A proline near the start of a helix was the landmark of this binding site. Its nonpolar ring lay within a surface of small alanines and serines, bordered by acidic side chains and a short loop. The target was a DUF7344 domain-containing protein from unclassified Halobacteriales, and the binder was a 115-residue nanobody (VHH). All structures and binding effects described here came from computation, not experiment.

Target sequence: MSSSGESADHSTVPEEVVADLLDSRRRCHLLAQLAASDGEALVEDLVAAVGAAEQNCGPSELDESTLGEVREEVFERHVPKLTATGVVEYDSMLDRLQLETPEVASRAAEELTDSGGNEVSQKQ

Starting nanobody: QVQLQESGGGLVQPGGSLRLSCAASGSIFGAAMVGWYRQPPGKQREWVATIYKGGRTSYADSVKGRFAISRDNAKNTVYLQMNDLKPEDTAVYYCNAFYGFRISWGQGTQVTVSS

Computed backbone of the complex, before any changes:
């Protein structure tokens, strides 16, 4: 079987992969928070930002149990999946994530807004 | 929440250039990212380029070296300079902005590269 197709974009993430990545609200929060931080952030800052977004509070208001839960899931499930798919790059020396596919983060933000549930209590 | 309007589309010959504008209502200073996307006839919308608040830029492989995204905060506008246009670049071009953890989309502007 020969594969002689024209591939013009090596960074395009297949739609099926994107859909799977966006199936987790926590992963959507992670991507949205990373985008809000100029596309790069220290993992610990990102964990705090995700937890705060989920609890609709400031990061200093999170208890250690919540932070621990978020940190564990982020490191065990989300970072590996995001790096394996090329959506995020992880720098283990700096403990830093960098967003490689801004369009996936835009879709993640749309998922959070369109799905509701955690919306701020404003005219919506 | 930012409201966006694209302009600058039109009909151009292959090899030509266009500059698209994405003008925002209010200040775009708070947008963490502003992106350009395009939807070719009969195809899915695809990402083209992004500029972050800090100035970092990123491009789809299909447009690298030909397109340039930039921001003019004084004019509250983001631009997409498109050079060496090809028939494959024919599409409706949209901008969006990530601001306040929300995405706002423009209405789109048609770019047609005659072949």
């Amino acid at each position: 079987m020969s594969s002689s197709g024209e591939s013009a974009d090596h960074s395009t993430v297949p739609e099926e992969v994107v859909a799977d990545l966006l199936d987790s609200r926590r992963r959507c929060h992670l991507l949205a928070q990373l985008a809000a931080s100029d596309g790069e952030a220290l993992v610990e800052d990102l964990v705090a930002a995700v937890g705060a977004a989920e609890q609709n509070c400031g990061p200093s208001e999170l208890d250690e149990s919540t932070l621990g839960e978020v940190r564990e899931e982020v490191f065990e499930r989300h970072v590996p999946k995001l790096t394996a798919t090329g959506v995020v790059e992880y720098d283990s020396m700096l403990d830093r994530l960098q967003l490689e596919t801004p369009e996936v983060a835009s879709r993640a933000a749309e998922e959070l807004t369109d799905s509701g549930g955690n919306e701020v209590s404003q005219k919506q | 929440q930012v409201q966006l309007q694209e302009s600058g589309g039109g009909l151009v010959q292959p090899g030509g250039s266009l500059r698209l504008s994405c003008a925002a209502s209010g200040s775009i200073f708070g947008a963490a990212m502003v992106g350009w996307y395009r939807q070719p006839p009969g195809k899915q919308r695809e990402w083209v380029a992004t500029i972050y608040k800090g100035g970092r830029t990123s491009y789809a492989d299909s447009v690298k070296g030909r397109f340039a995204i930039s921001r003019d905060n004084a004019k509250n506008t983001v631009y997409l300079q498109m050079n060496d246009l090809k028939p494959e670049d024919t599409a409706v071009y949209y901008c969006n902005a990530f601001y306040g953890f929300r995405i706002s989309w423009g209405q789109g502007t048609q770019v047609t590269v005659s072949s």

Residues are numbered sequentially along each chain, not by an antibody scheme. In the starting model, the binder's M33, W47 and T50 surrounded that proline, target P102. CDR2 met the target loop at D38 and G39, while CDR3 lay against the helices carrying A36 and A109. Each round made substitutions in the running best, initially this starting design, and was judged against it.

## Round 1: A32→V and I103→A

In summary, A32→V with I103→A was a predicted setback. The binder's A32, in CDR1, had rested against target A36, and I103, in CDR3, against target S106, A109 and E110. The variant had no reliable docked pose. Valine may have crowded one spot, or alanine left a gap at the other, but the pairing prevented separating them.

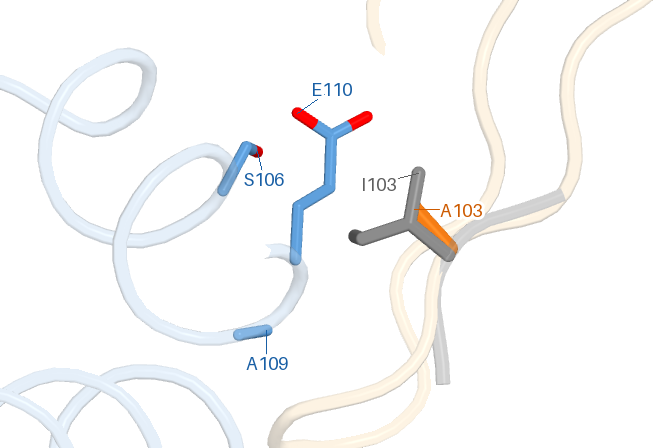
I103→A laid onto the earlier pose, with the old side chain gray, the new one orange and target S106, A109 and E110 blue. Here and below, any dashes link polar atoms that lie close in one sampled model; the text counts only contacts that most of the models share.

## Round 2: A32→W

Introduced alone, A32→W compromised the predicted affinity. The binder's small methyl group had met target A36, and with an indole ring in its place the nanobody could not be positioned with confidence. Such a close approach to a helix probably left little room for bulk.

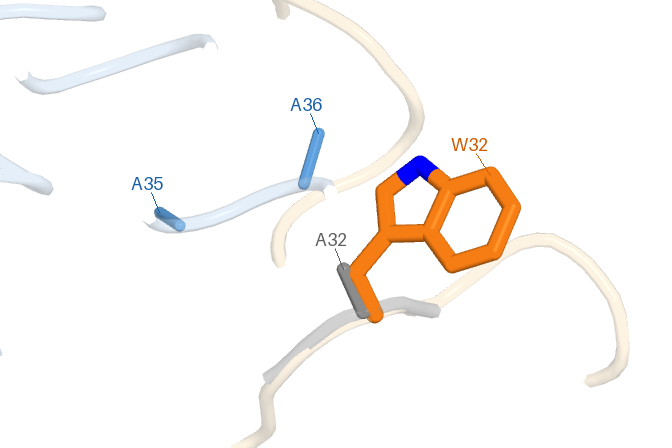
A32→W laid onto the earlier pose, beside target A35 and A36.

## Round 3: M33→H and F98→M

Together, M33→H and F98→M destabilized the modelled complex. M33, in CDR1, had touched target A35 and P102, while F98, in CDR3, had covered target A32, A35, A36 and A109. No dependable pose emerged. A polar histidine might have suited these nonpolar partners poorly, though either substitution could have been responsible.

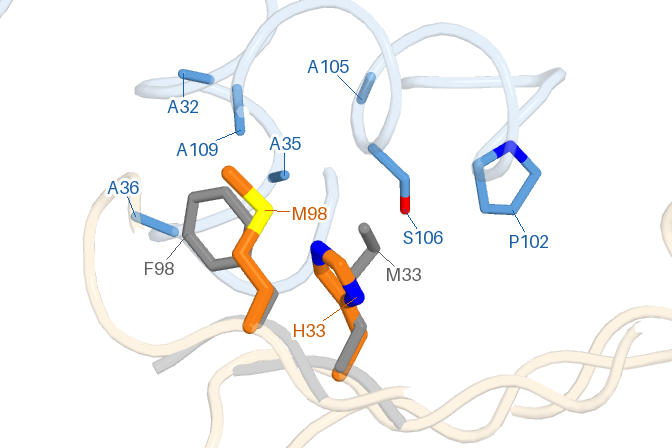
F98→M and M33→H laid onto the earlier pose, near target A32, A35, A36, P102 and A109.

## Round 4: R102→L

The verdict on R102→L was reduced predicted binding. This CDR3 arginine had only grazed target T113, yet the leucine variant's placement was uncertain. So faint a contact did not explain the result. Losing a positive charge near an acidic target was one possible cause.

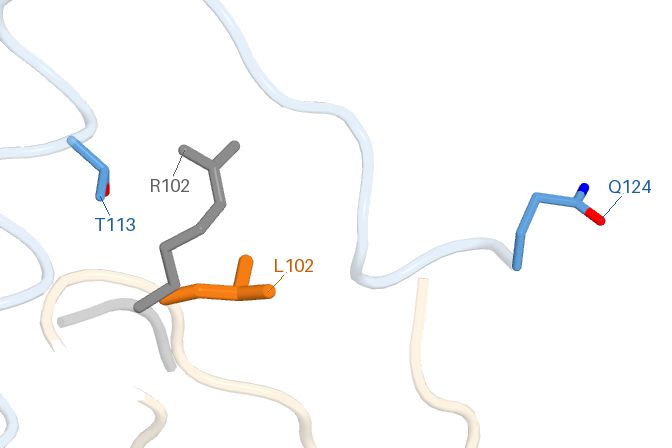
R102→L with target T113 and Q124.

## Round 5: G54→R

The model indicated that G54→R weakened the interface. The backbone of this CDR2 glycine had formed a hydrogen bond with target D38, and the variant yielded no trustworthy pose. Although arginine complements aspartate in charge, glycine allows tight turns and close approaches that this loop may have needed.

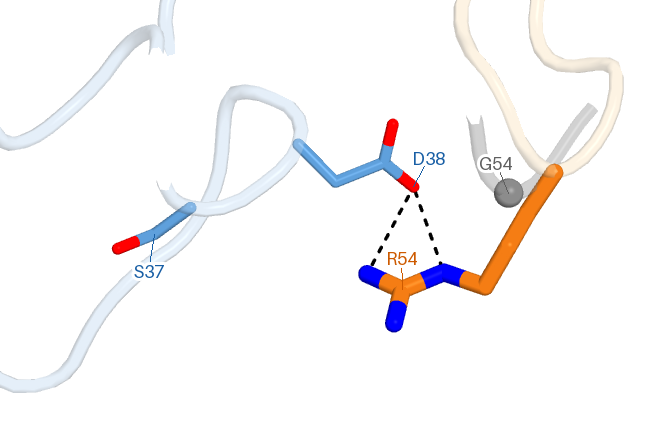
G54→R next to target S37 and D38.

## Round 6: Y52→R

Y52→R amounted to a predicted setback. The CDR2 tyrosine had lain against target D38 and G39, whereas the arginine variant lacked a convincing binding mode. A flat aromatic ring plausibly fitted this loop better than a flexible, charged chain, despite the nearby aspartate.

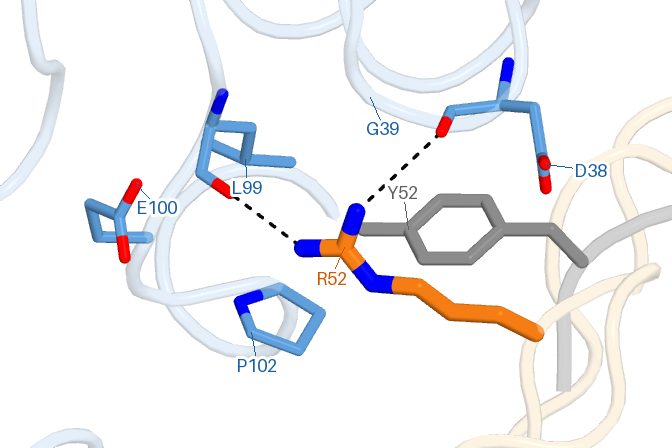
Y52→R among target D38, G39, L99, E100 and P102.

## Round 7: F101→H and I103→V

With F101→H and I103→V in the binder, the expected affinity fell. In CDR3, F101 had contacted target Q33 and A36, and I103 the helix face from S106 to E110. The new complex could not be modelled reliably. Both substitutions reduced nonpolar surface, but their individual effects were unresolved.

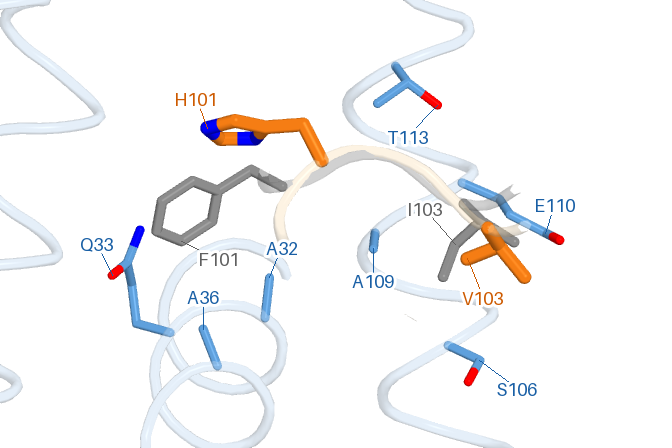
F101→H and I103→V near target Q33, A36, S106, A109 and E110.

## Round 8: T50→N

The computed outcome of T50→N was a less stable complex. T50, in CDR2, had sat against target P102, and the variant's pose was unresolved. Asparagine lacks threonine's methyl group and presents a polar amide, probably a poor partner for a proline ring.

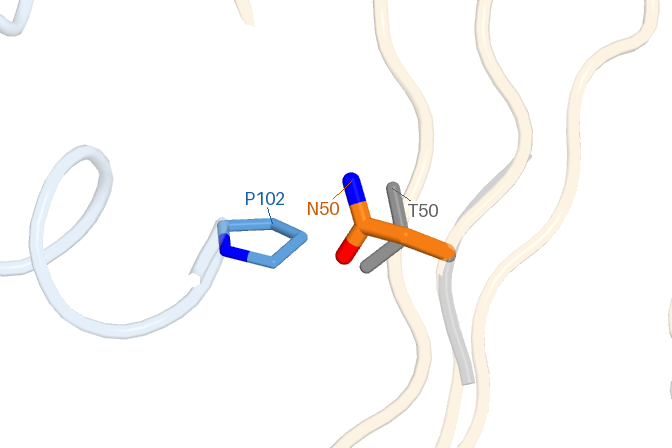
T50→N facing target P102.

## Round 9: I103→S

For I103→S, the verdict was weaker predicted binding. Isoleucine had spanned target S106, A109 and E110, while serine gave no credible pose. Tested alone, this substitution suggested that a short polar group could not replace a hydrocarbon chain along the helix. The starting design remained the running best.

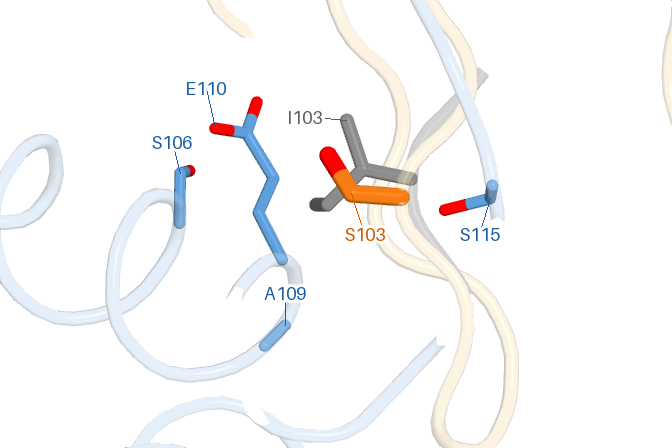
I103→S with target S106, A109, E110 and S115.

## Round 10: F98→L

According to the model, F98→L strengthened the interface, and the variant became the running best. Phenylalanine had reached target A32, A35, A36 and A109, but leucine retained only A109. The binder's F101 also left target Q33 and A36, and I103 left A109.

These losses did not account for the gain. Perhaps the smaller, still hydrophobic leucine let CDR3 settle more comfortably between the helices.

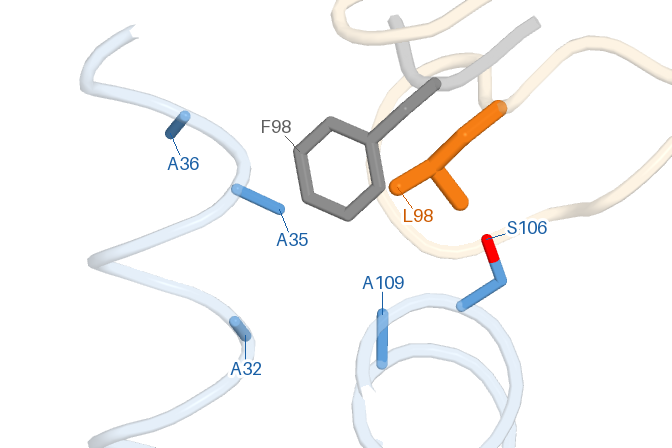
F98→L among target A32, A35, A36, S106 and A109.

## Round 11: T50→L

T50→L proved a large setback in the predictions and was discarded. Threonine's contact with target P102 gave way to a complex with no well-defined pose. Since asparagine had also fared poorly, hydrophobicity alone seemed insufficient. The space beside the proline probably suited threonine's compact, branched shape.

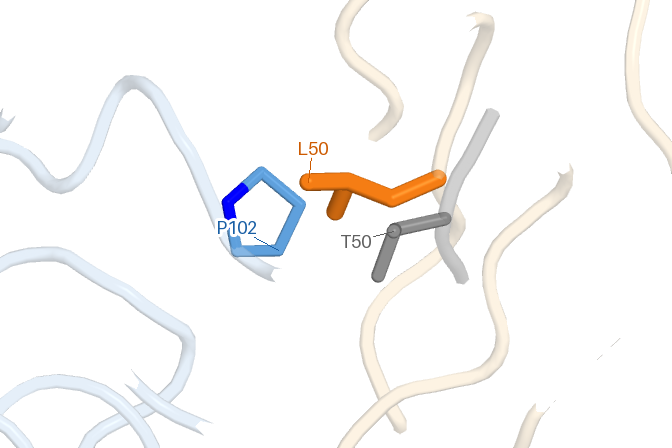
T50→L against target P102.

## Round 12: Y52→F and K53→R

Introducing Y52→F and K53→R improved the predicted affinity, and both were carried forward. F52 kept tyrosine's contacts with target D38 and G39 and added L99 and P102. Its CDR2 neighbor R53 brushed target A36 and D38, where lysine had brushed only D38. The binder's W47 lost contact with target S11.

Removing the hydroxyl may have let the ring nestle against nonpolar residues, although neither substitution was tested alone.

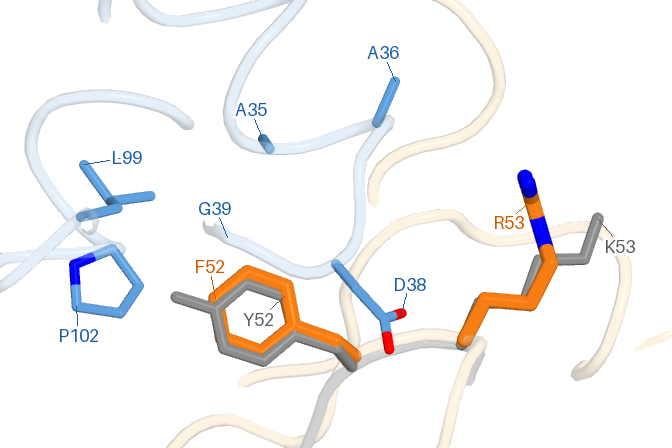
Y52→F and K53→R near target A36, D38, G39, L99 and P102.

## Round 13: F29→S and F101→T

F29→S and F101→T together stabilized the computed complex, giving a new running best. Position 29, in CDR1, made no persistent target contact before or after. F101 had by then come to lie against target A32, L112 and T113, and threonine kept only A32.

Elsewhere, hydrogen bonds appeared between the binder's R53 backbone and target D38, and between the binder's N96 and target S106. L98 moved from target A109 to A35, while R56 lost its hydrogen bond to the D38 backbone. A smaller residue at 101 may have permitted this rearrangement, but this round alone could not assign credit.

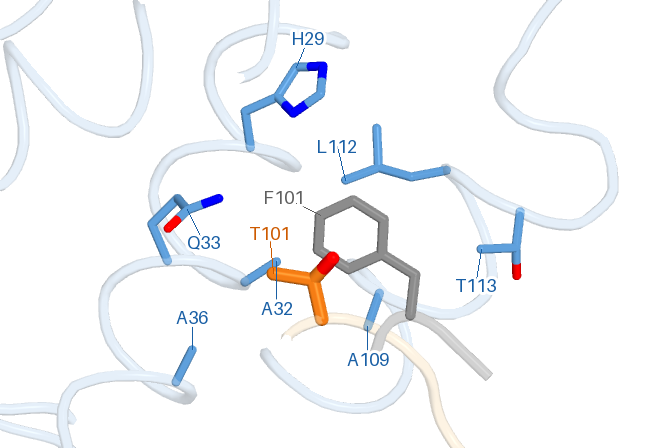
F101→T near target H29, A32, L112 and T113.

## Round 14: T101→F

The verdict on T101→F was sharply reduced predicted binding, so threonine stayed. The restored ring touched target H29, L112 and T113 as well as A32. L98 returned from target A35 to A109, and R56 regained its bond to the D38 backbone. However, hydrogen bonds from the binder's N96 to target S106 and from W105 to target E110 disappeared.

Because the binder kept S29, this reversal isolated position 101. The large ring apparently made its own contacts at the expense of more useful ones nearby.

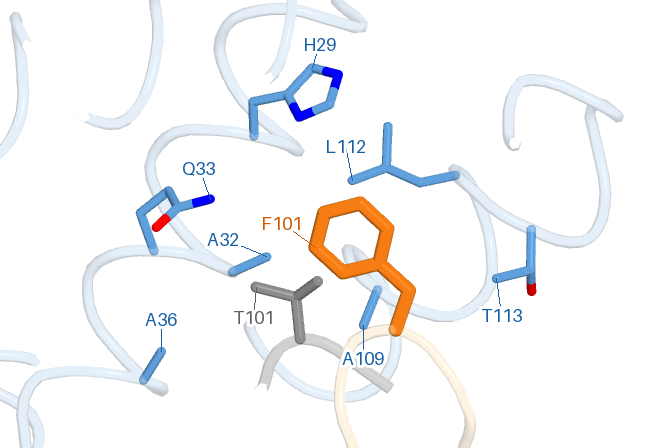
T101→F beside target H29, A32, L112 and T113.

## Round 15: I103→V

The model showed I103→V greatly weakening the interface. Isoleucine had touched target S106 and E110, but valine reached only E110, and the pose shifted. The binder also lost the R53 backbone bond to target D38, the R56 contact with Q98 and the L98 contact with A35. Isoleucine's extra carbon probably helped to seat the whole nanobody, and it was retained.

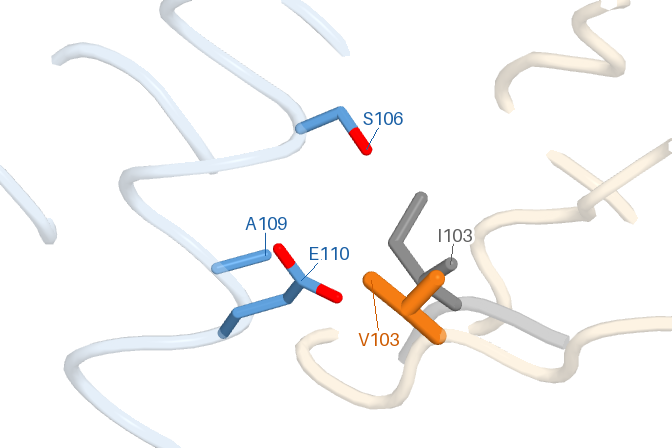
I103→V along target S106, A109 and E110.

## Round 16: L98→I

The predictions marked L98→I as a major setback, leaving the running best unchanged. Leucine had leaned on target A35, whereas isoleucine touched S106 on the other helix. These isomers differ in where they branch, so shape was a likelier explanation than size or hydrophobicity.

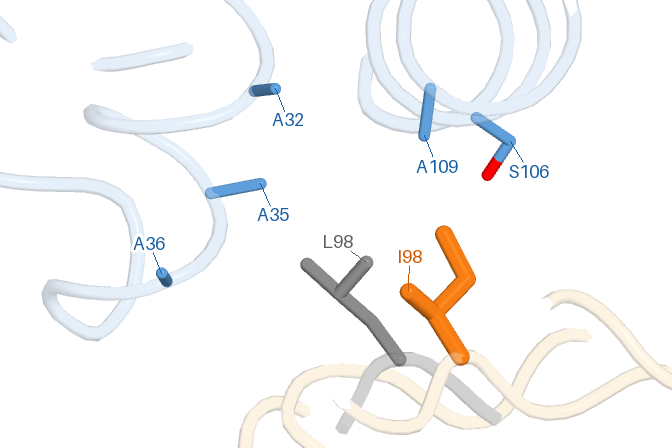
L98→I among target A32, A35, A36, S106 and A109.

## Round 17: T57→I and I103→V

Adding T57→I and I103→V severely compromised the modelled affinity. Position 57, in CDR2, had no lasting target contact with either side chain, and valine at 103 again lost target S106. The binder's L98 slid from target A35 to A109, S58 left P102, and the R53 backbone bond to D38 broke.

New hydrogen bonds, from R56 to the target D38 backbone and from the T101 backbone to target T113, evidently did not compensate. I103→V had been costly alone, so the effect of T57→I remained unclear. Neither was kept.

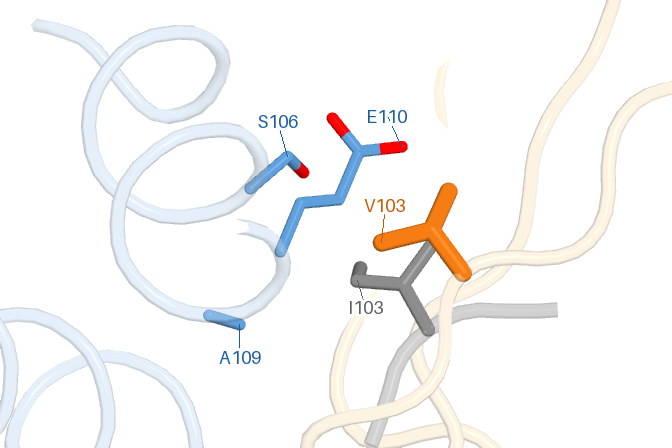
I103→V beside target S106, A109 and E110.

## Round 18: Y59→H and L98→I

The predicted outcome of Y59→H with L98→I was a strongly destabilized complex, and both were dropped. Y59, in CDR2, had only skimmed target S11, while L98 had contacted target A35. The variant could not be placed with any certainty. L98→I by itself had already caused a large predicted loss, so little could be concluded about histidine.

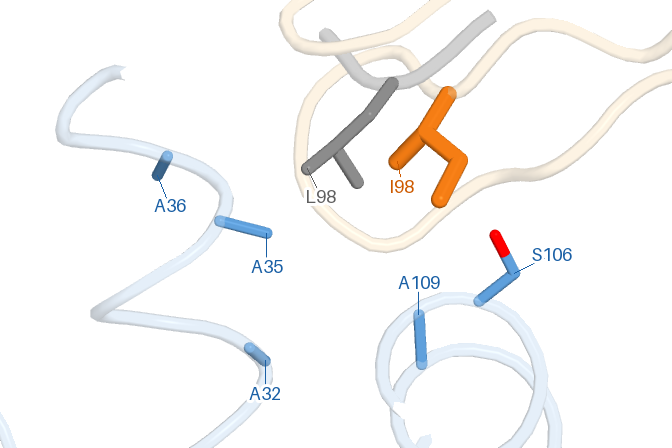
L98→I near target A35, S106 and A109.

## The resulting design

The best design overall came from round 13 and carried F29→S, Y52→F, K53→R, F98→L and F101→T. It was predicted to bind far better than the start, with a confidently modelled interface.

Final nanobody: QVQLQESGGGLVQPGGSLRLSCAASGSISGAAMVGWYRQPPGKQREWVATIFRGGRTSYADSVKGRFAISRDNAKNTVYLQMNDLKPEDTAVYYCNALYGTRISWGQGTQVTVSS

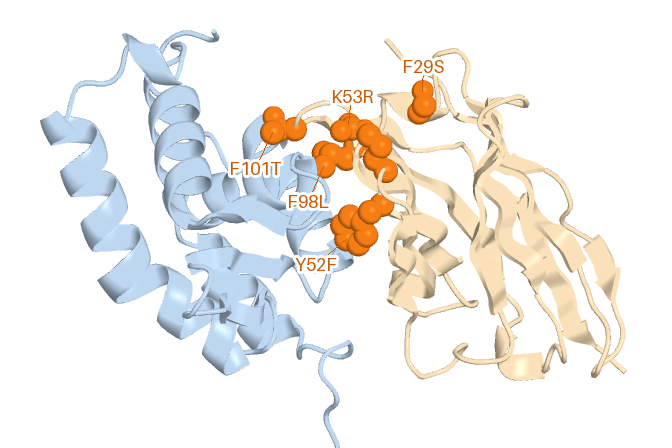
The final complex, with the target pale blue, the binder pale orange and the side chains that differ from the start as orange spheres.

Around target P102, the predictions favored a close-fitting cradle formed by the binder's M33, W47, T50, F52 and S58. Position 50 did best with compact threonine and position 52 with an aromatic ring. At the target loop, the favored design used the R53 and G54 backbones to hydrogen-bond to D38, with R56 bonding to the backbone of G39 and L99.

Against the helices, the predictions favored precisely sized side chains: alanine at binder position 32, leucine at 98, threonine at 101 and isoleucine at 103. Hydrogen bonds from the binder's N96 and W105 to target S106 and E110 accompanied this packing, though neither binder residue was varied.

The changes to avoid, by these predictions, were bulk at binder positions 32 and 101, asparagine or leucine at 50, arginine at 52 or 54, isoleucine at 98, leucine in place of R102, and shortening I103. On this alanine-rich surface, side chains that fitted and let their neighbors settle were favored over those that simply touched more of the target.